The target is a cupin domain-containing protein from Nocardioides.

Target sequence: MSAKEDGRVDLTRVAAELVGDLGNHASGRTARTIVHGSGLRTVVMALDTGRELADHKAPGPAVLQVLRGELELRWEGEVAVLREGELIPIPDAIHAVHAQTRCAFMLSVALPSA

Starting nanobody, numbered sequentially along the chain: QVQLVESGGGLVQAGGSLRLSCAASGFTFRIIKTHWYRQAPGKEREWVAAINSSDGITHYADSVKGRFTISRDNAKNTVYLQMNSLKPEDTAVYYCNVLEARTEYIAREYWGQGTQVTVSA

Computed backbone of the complex, before any changes:
């Protein structure tokens, strides 16, 4: 029951499903787009322990919200240690996400106007 | 600035044990987390283990789980990696990586220079 007919999404359930599916993916990564509107995109991702999303720069203002587990957001020698329920604005810099446990997090990105 | 000294590396036969130390000094703020990484010749640096200073919770890479133990001595500001049942594939330079809190949520990372561990067959 990942999406409701009225557009609601149960993020706790999505996170659990994505973490539970990690063993079926050799990459140790699963993802699901939750919102893809005309100015905002949100994606939930899960990573297996010790896996990372390699160096990446967001296409616009973005936030990362931890739904499950523990992870590190790393950029330019800075590290934010984040646990379930915590949110951080993603820096306007090349960054990486490193999973300290099996984890799930939501990325929300503001998209540029056309 | 934070200074990190790794020690305890050396040559050991397969099945043997070593204990690595990472002593931290020169920090202004508290150390909130310490990692061990390793890099074998011709390979990318690999995460090995972590310990959280506040609650002592530890995490391990699957390749070392059950054989390695990370621990901390608060009085000495030193983190240890006890490596048991060593295998030739554990041969690498081992680095400590220390997170010093800069704000409530942001830390600065610091790396040691590394200590060589060589495991012979």

All structures and all effects of mutations described here come from computational prediction, not from measurement.

What happens with D to E at position 55 and L to R at position 99? The binder's D55, in CDR2, grazes target R83, while its L99, in CDR3, rests against target V79.

The pair is predicted to be very harmful, and the starting design remains the incumbent. No reliable pose emerges. A long, charged arginine may suit the hydrophobic V79 poorly, but the two mutations cannot be judged separately.

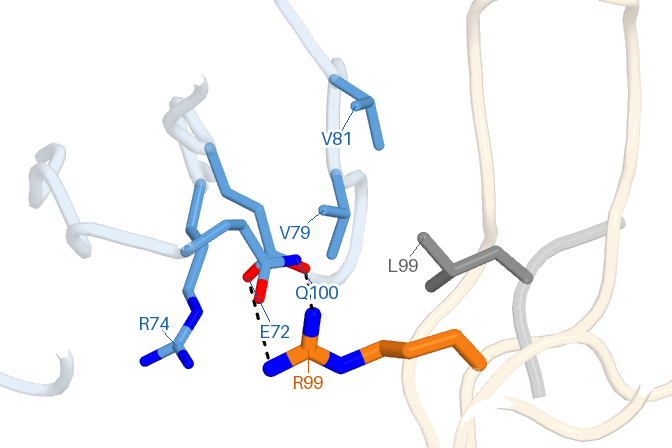
L to R at position 99 near target E72, R74 and V79, with the old side chain gray, the new one orange and target residues blue. The close-ups each come from a single predicted structure, whose polar contacts are dashed; the discussion ignores those that don't recur across predictions.

What about K to T at position 33? This CDR1 lysine forms salt bridges with target E70 and E72, and both touches and hydrogen-bonds to target Q100.

The mutation is predicted to be harmless but brings no gain, so it is not kept. T33 only brushes target E72 and Q100, while binder Y37 gains a hydrogen bond to target E52. Either that bond compensates, or the salt bridges may contribute little.

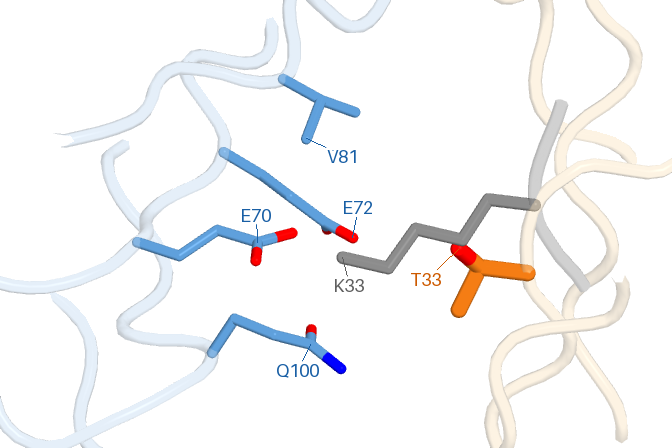
K to T at position 33, beside target E70, E72 and Q100.

How does I to L at position 106 fare? The CDR3 isoleucine lies against target W75, E78 and A80.

It is predicted to be harmful, and I106 stays. Leucine still meets target W75 and A80 but loses E78. Since the two side chains are similarly hydrophobic, the position of the branch probably matters.

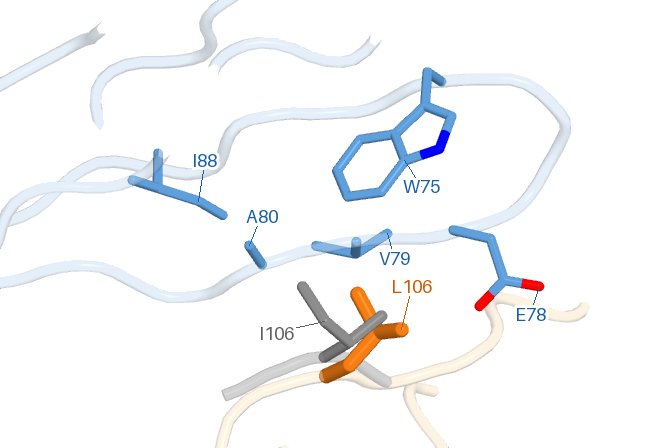
I to L at position 106, with target W75, E78 and A80.

What does F to R at position 29 do? This CDR1 phenylalanine has no lasting contact with the target.

The change is predicted to be helpful, and this candidate becomes the incumbent. R29 makes no lasting contact either, so contacts do not explain the gain. One possibility is that added positive charge complements this acidic target surface from a distance.

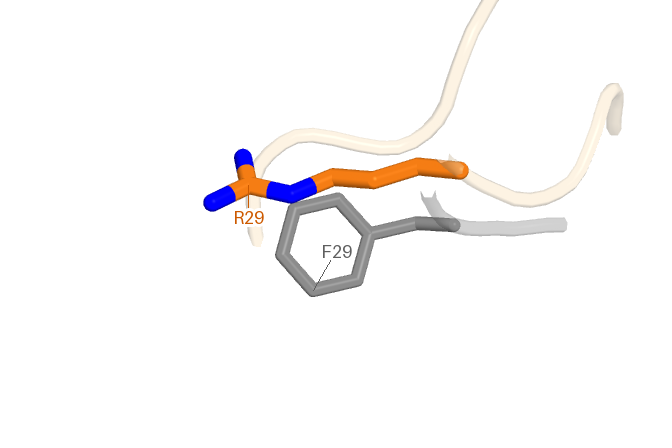
F to R at position 29, with no target residue close enough to draw.

What follows from Y to D at position 105 with E to L at position 109? In CDR3, Y105 skims target V79, A80 and V81. Binder E109 forms a salt bridge with target R74, lies against G77 and V79, and shares a backbone hydrogen bond with G77.

Together they are predicted to be helpful, and both are carried forward. D105 skims target V79 and A80, while L109 keeps the backbone bond and settles against target R74 and V79. Binder H35 also gains contact with target H98, and binder Y37 a hydrogen bond to target E52. Nonpolar packing may serve better than the salt bridge, though either mutation could be responsible.

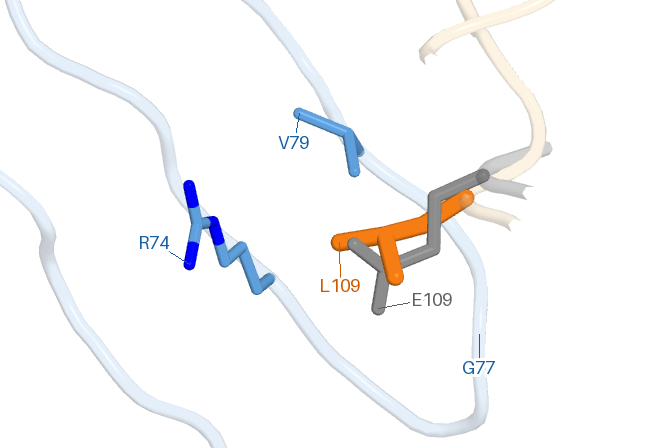
E to L at position 109, near target R74, G77 and V79.

And R to P at position 108? In the incumbent, this CDR3 arginine forms a salt bridge with target E78.

Proline is predicted to be very harmful and is dropped. The binder can no longer be placed with confidence. Its neighbouring A107 and L109 hydrogen-bond to the target's backbone, and a rigid proline plausibly distorts that pairing.

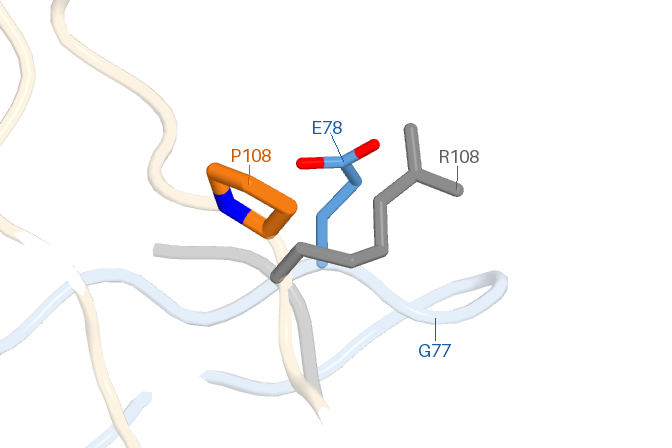
R to P at position 108, beside target G77 and E78.

How about L to W at position 99 plus D to A at position 105? Binder L99 sits on target V79, and binder D105 lightly touches V79 and A80.

This candidate's mutations are predicted to be very harmful, so the incumbent stands. With no dependable pose to inspect, crowding by the bulky tryptophan is only a guess, and the alanine may contribute.

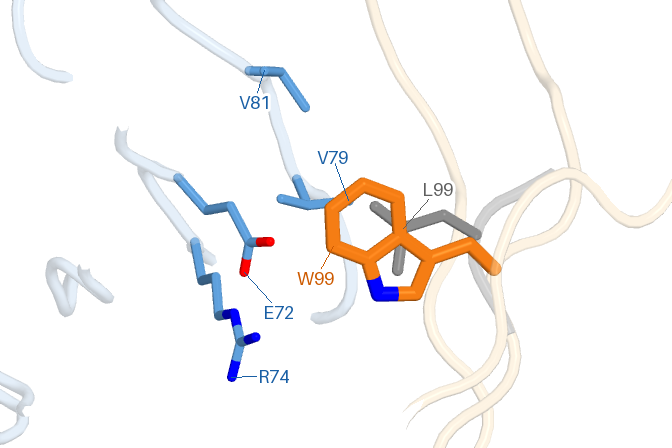
L to W at position 99, among target E72, R74, V79 and V81.

What if K to I at position 33 accompanies I to L at position 106? Binder K33 engages target E70, E72 and Q100, and binder I106 meets target W75, E78 and A80.

The combination is predicted to be harmful and is set aside. I33 has no salt bridges and only grazes target E72 and Q100, while L106 retains just A80. Leucine was already unfavorable alone, so it may account for the loss.

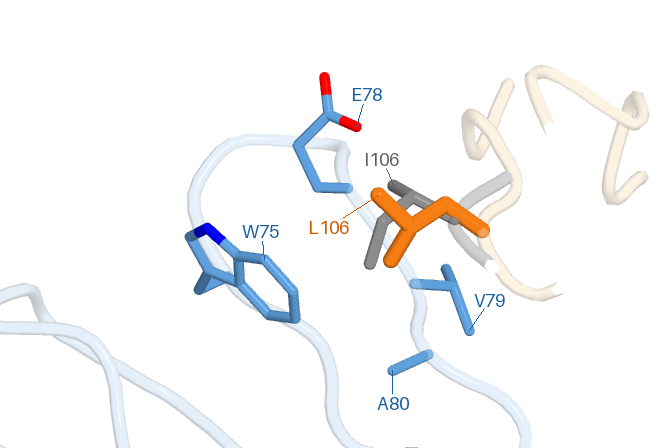
I to L at position 106, near target W75, E78, V79 and A80.

What comes of L to M at position 99 with R to S at position 108? The leucine contacts target V79, and the arginine pairs with the charge of target E78.

They are predicted to be harmful, and neither is kept. M99 reaches target E72, V79 and V81, but S108 only brushes G77 and E78, and binder I106 loses target A80. Wider contact at one position may not offset a looser fit elsewhere in CDR3.

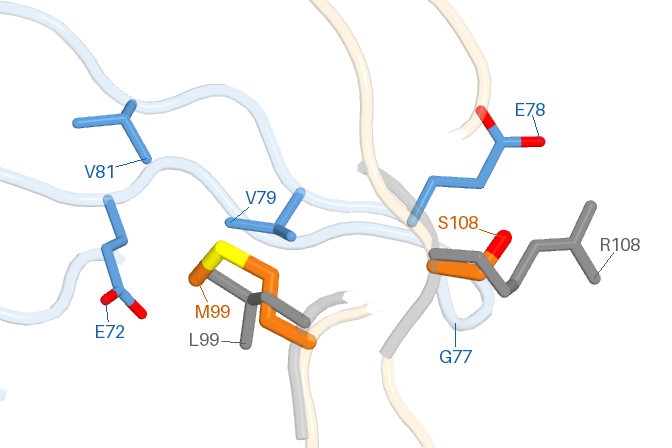
L to M at position 99 and R to S at position 108, with target E72, G77, E78, V79 and V81.

How do L to Q at position 99 and D to L at position 105 compare with the incumbent? There, binder L99 leans on target V79, and binder D105 skims V79 and A80.

The pair is predicted to be harmful, leaving the incumbent in place. Q99 still touches target V79 and adds a hydrogen bond to E72, while L105 merely grazes V79, A80 and V81. The new bond may not repay the cost of taking a polar amide out of water, although glutamine is not tested alone.

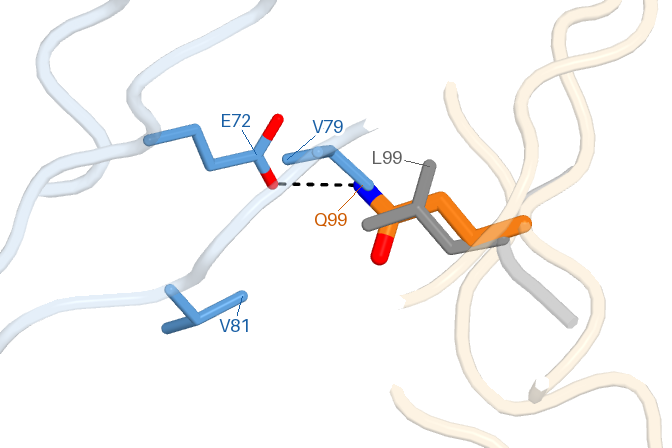
L to Q at position 99, beside target E72, V79 and V81.

What is the effect of H to W at position 59? This CDR2 histidine rests on target Q100.

Tryptophan is predicted to be helpful and joins the incumbent. It rests on the same Q100, so no new partner explains the gain. Its larger ring probably covers the glutamine more fully.

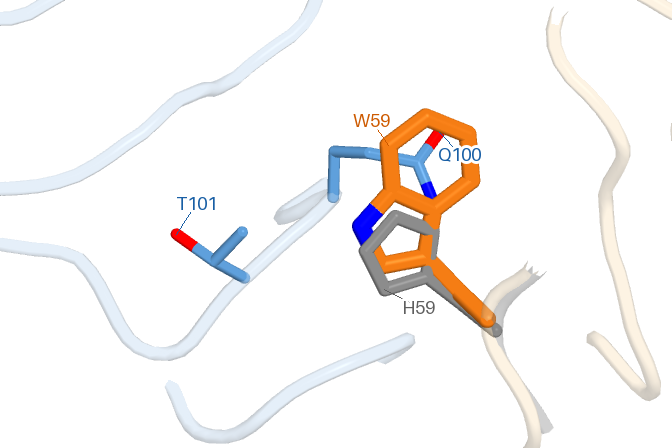
H to W at position 59, next to target Q100 and T101.

What about L to G at position 99? The leucine's partner is still target V79.

On its own, this mutation is predicted to be very harmful, and it is discarded. G99 holds no steady contact, and binder I106 loses target A80. Removing the side chain likely leaves a gap and makes CDR3 more flexible.

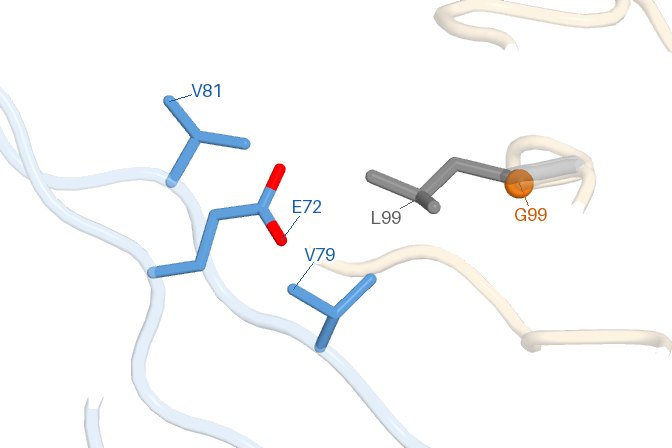
L to G at position 99, near target E72, V79 and V81.

And L to V at position 99, at that same contact with target V79?

Valine is predicted to be harmful, so leucine stays. V99 scarcely reaches target E72 and V79. Binder I106 again loses target A80, and binder R108 loses its hydrogen bond to the backbone of target E76. Hydrophobicity seems insufficient without leucine's length and shape.

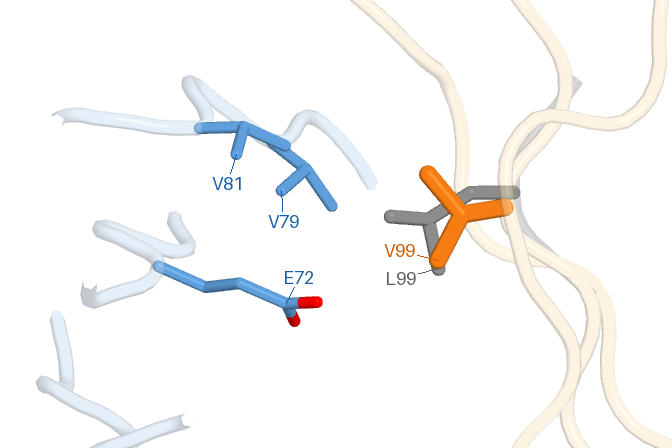
L to V at position 99, with target E72, V79 and V81.

Where does R to K at position 108 lead? The arginine hydrogen-bonds to the backbone of target E76, lies against G77 and forms a salt bridge with E78.

The swap is predicted to be harmless, with no advantage, and the incumbent keeps arginine. K108 only grazes target G77. Arginine's specific contacts therefore look dispensable, at least when the positive charge remains.

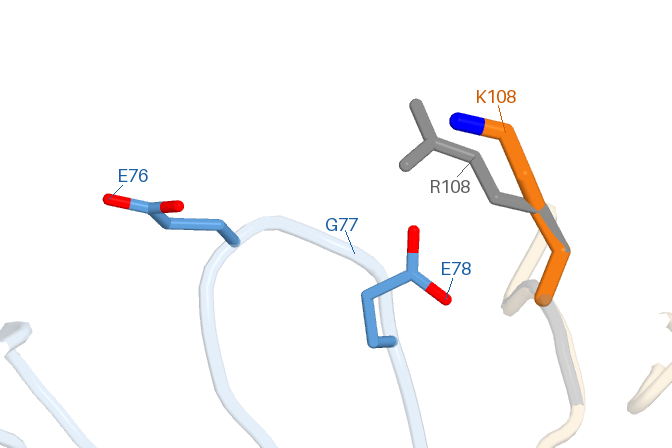
R to K at position 108, beside target E76, G77 and E78.

What happens when L to T at position 99 joins R to I at position 102? Binder L99 touches target V79, and R102, also in CDR3, forms a salt bridge with target E78.

The two are predicted to be very harmful and are not retained. No trustworthy pose results. Threonine is shorter and more polar than leucine, and isoleucine cannot form a salt bridge, so either could be to blame.

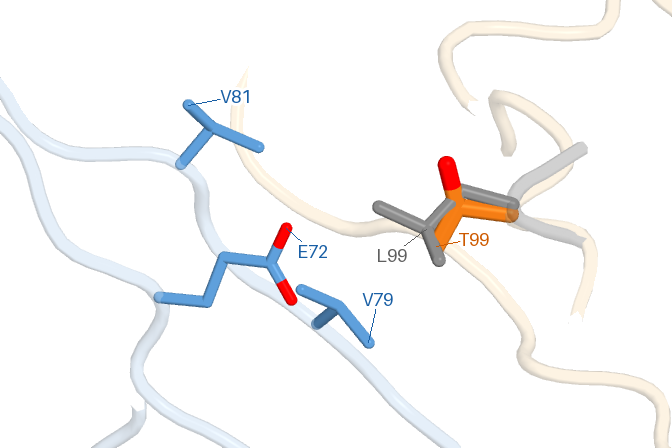
L to T at position 99, laid onto the earlier design's pose, near target E72, V79 and V81.

How does a candidate with L to N at position 99 and I to Y at position 106 fare? The leucine lies on target V79, and the isoleucine on target W75, E78 and A80.

These mutations are predicted to be very harmful, and the incumbent holds. N99 trades target V79 for a hydrogen bond to E72, and Y106 keeps W75 and A80 but loses E78. Binder L109 gains contact with target G77, apparently too little to make up for the lost packing.

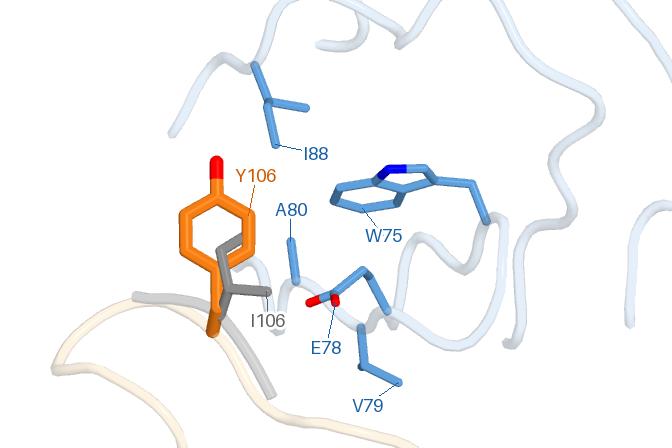
I to Y at position 106, with target W75, E78 and A80.

Which design comes out best overall? It carries F to R at position 29, H to W at position 59, Y to D at position 105 and E to L at position 109. It is predicted to be far better than the start, with a confidently modelled interface.

Its sequence is: QVQLVESGGGLVQAGGSLRLSCAASGFTRRIIKTHWYRQAPGKEREWVAAINSSDGITWYADSVKGRFTISRDNAKNTVYLQMNSLKPEDTAVYYCNVLEARTEDIARLYWGQGTQVTVSA

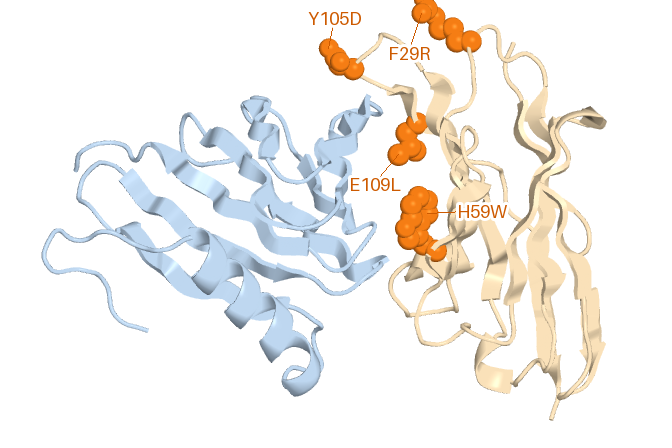
The whole final complex, with the target pale blue, the binder pale orange and side chains that differ from the start as orange spheres.

What does this target want from a binder? The predictions favor a CDR3 whose A107 and L109 pair with the backbone of target V79 and G77, supported by well-fitted hydrophobic side chains: L99 on target V79, I106 on target W75, E78 and A80, and L109, favored together with D105, on target R74 and V79. They also favor a large aromatic at binder position 59 over target Q100, and arginine at position 29, outside the contact area.

Binder H35, Y37 and W47 add polar and aromatic contacts around target E72, E52 and H98, though they are never varied. Binder K33, R102 and R108 meet the target's glutamates, but threonine at 33 and lysine at 108 are tolerated. The predictions argue against proline at 108, leucine at 106 and smaller residues at 99. Larger or polar residues at 99 also look unfavorable, although they appear only alongside other mutations.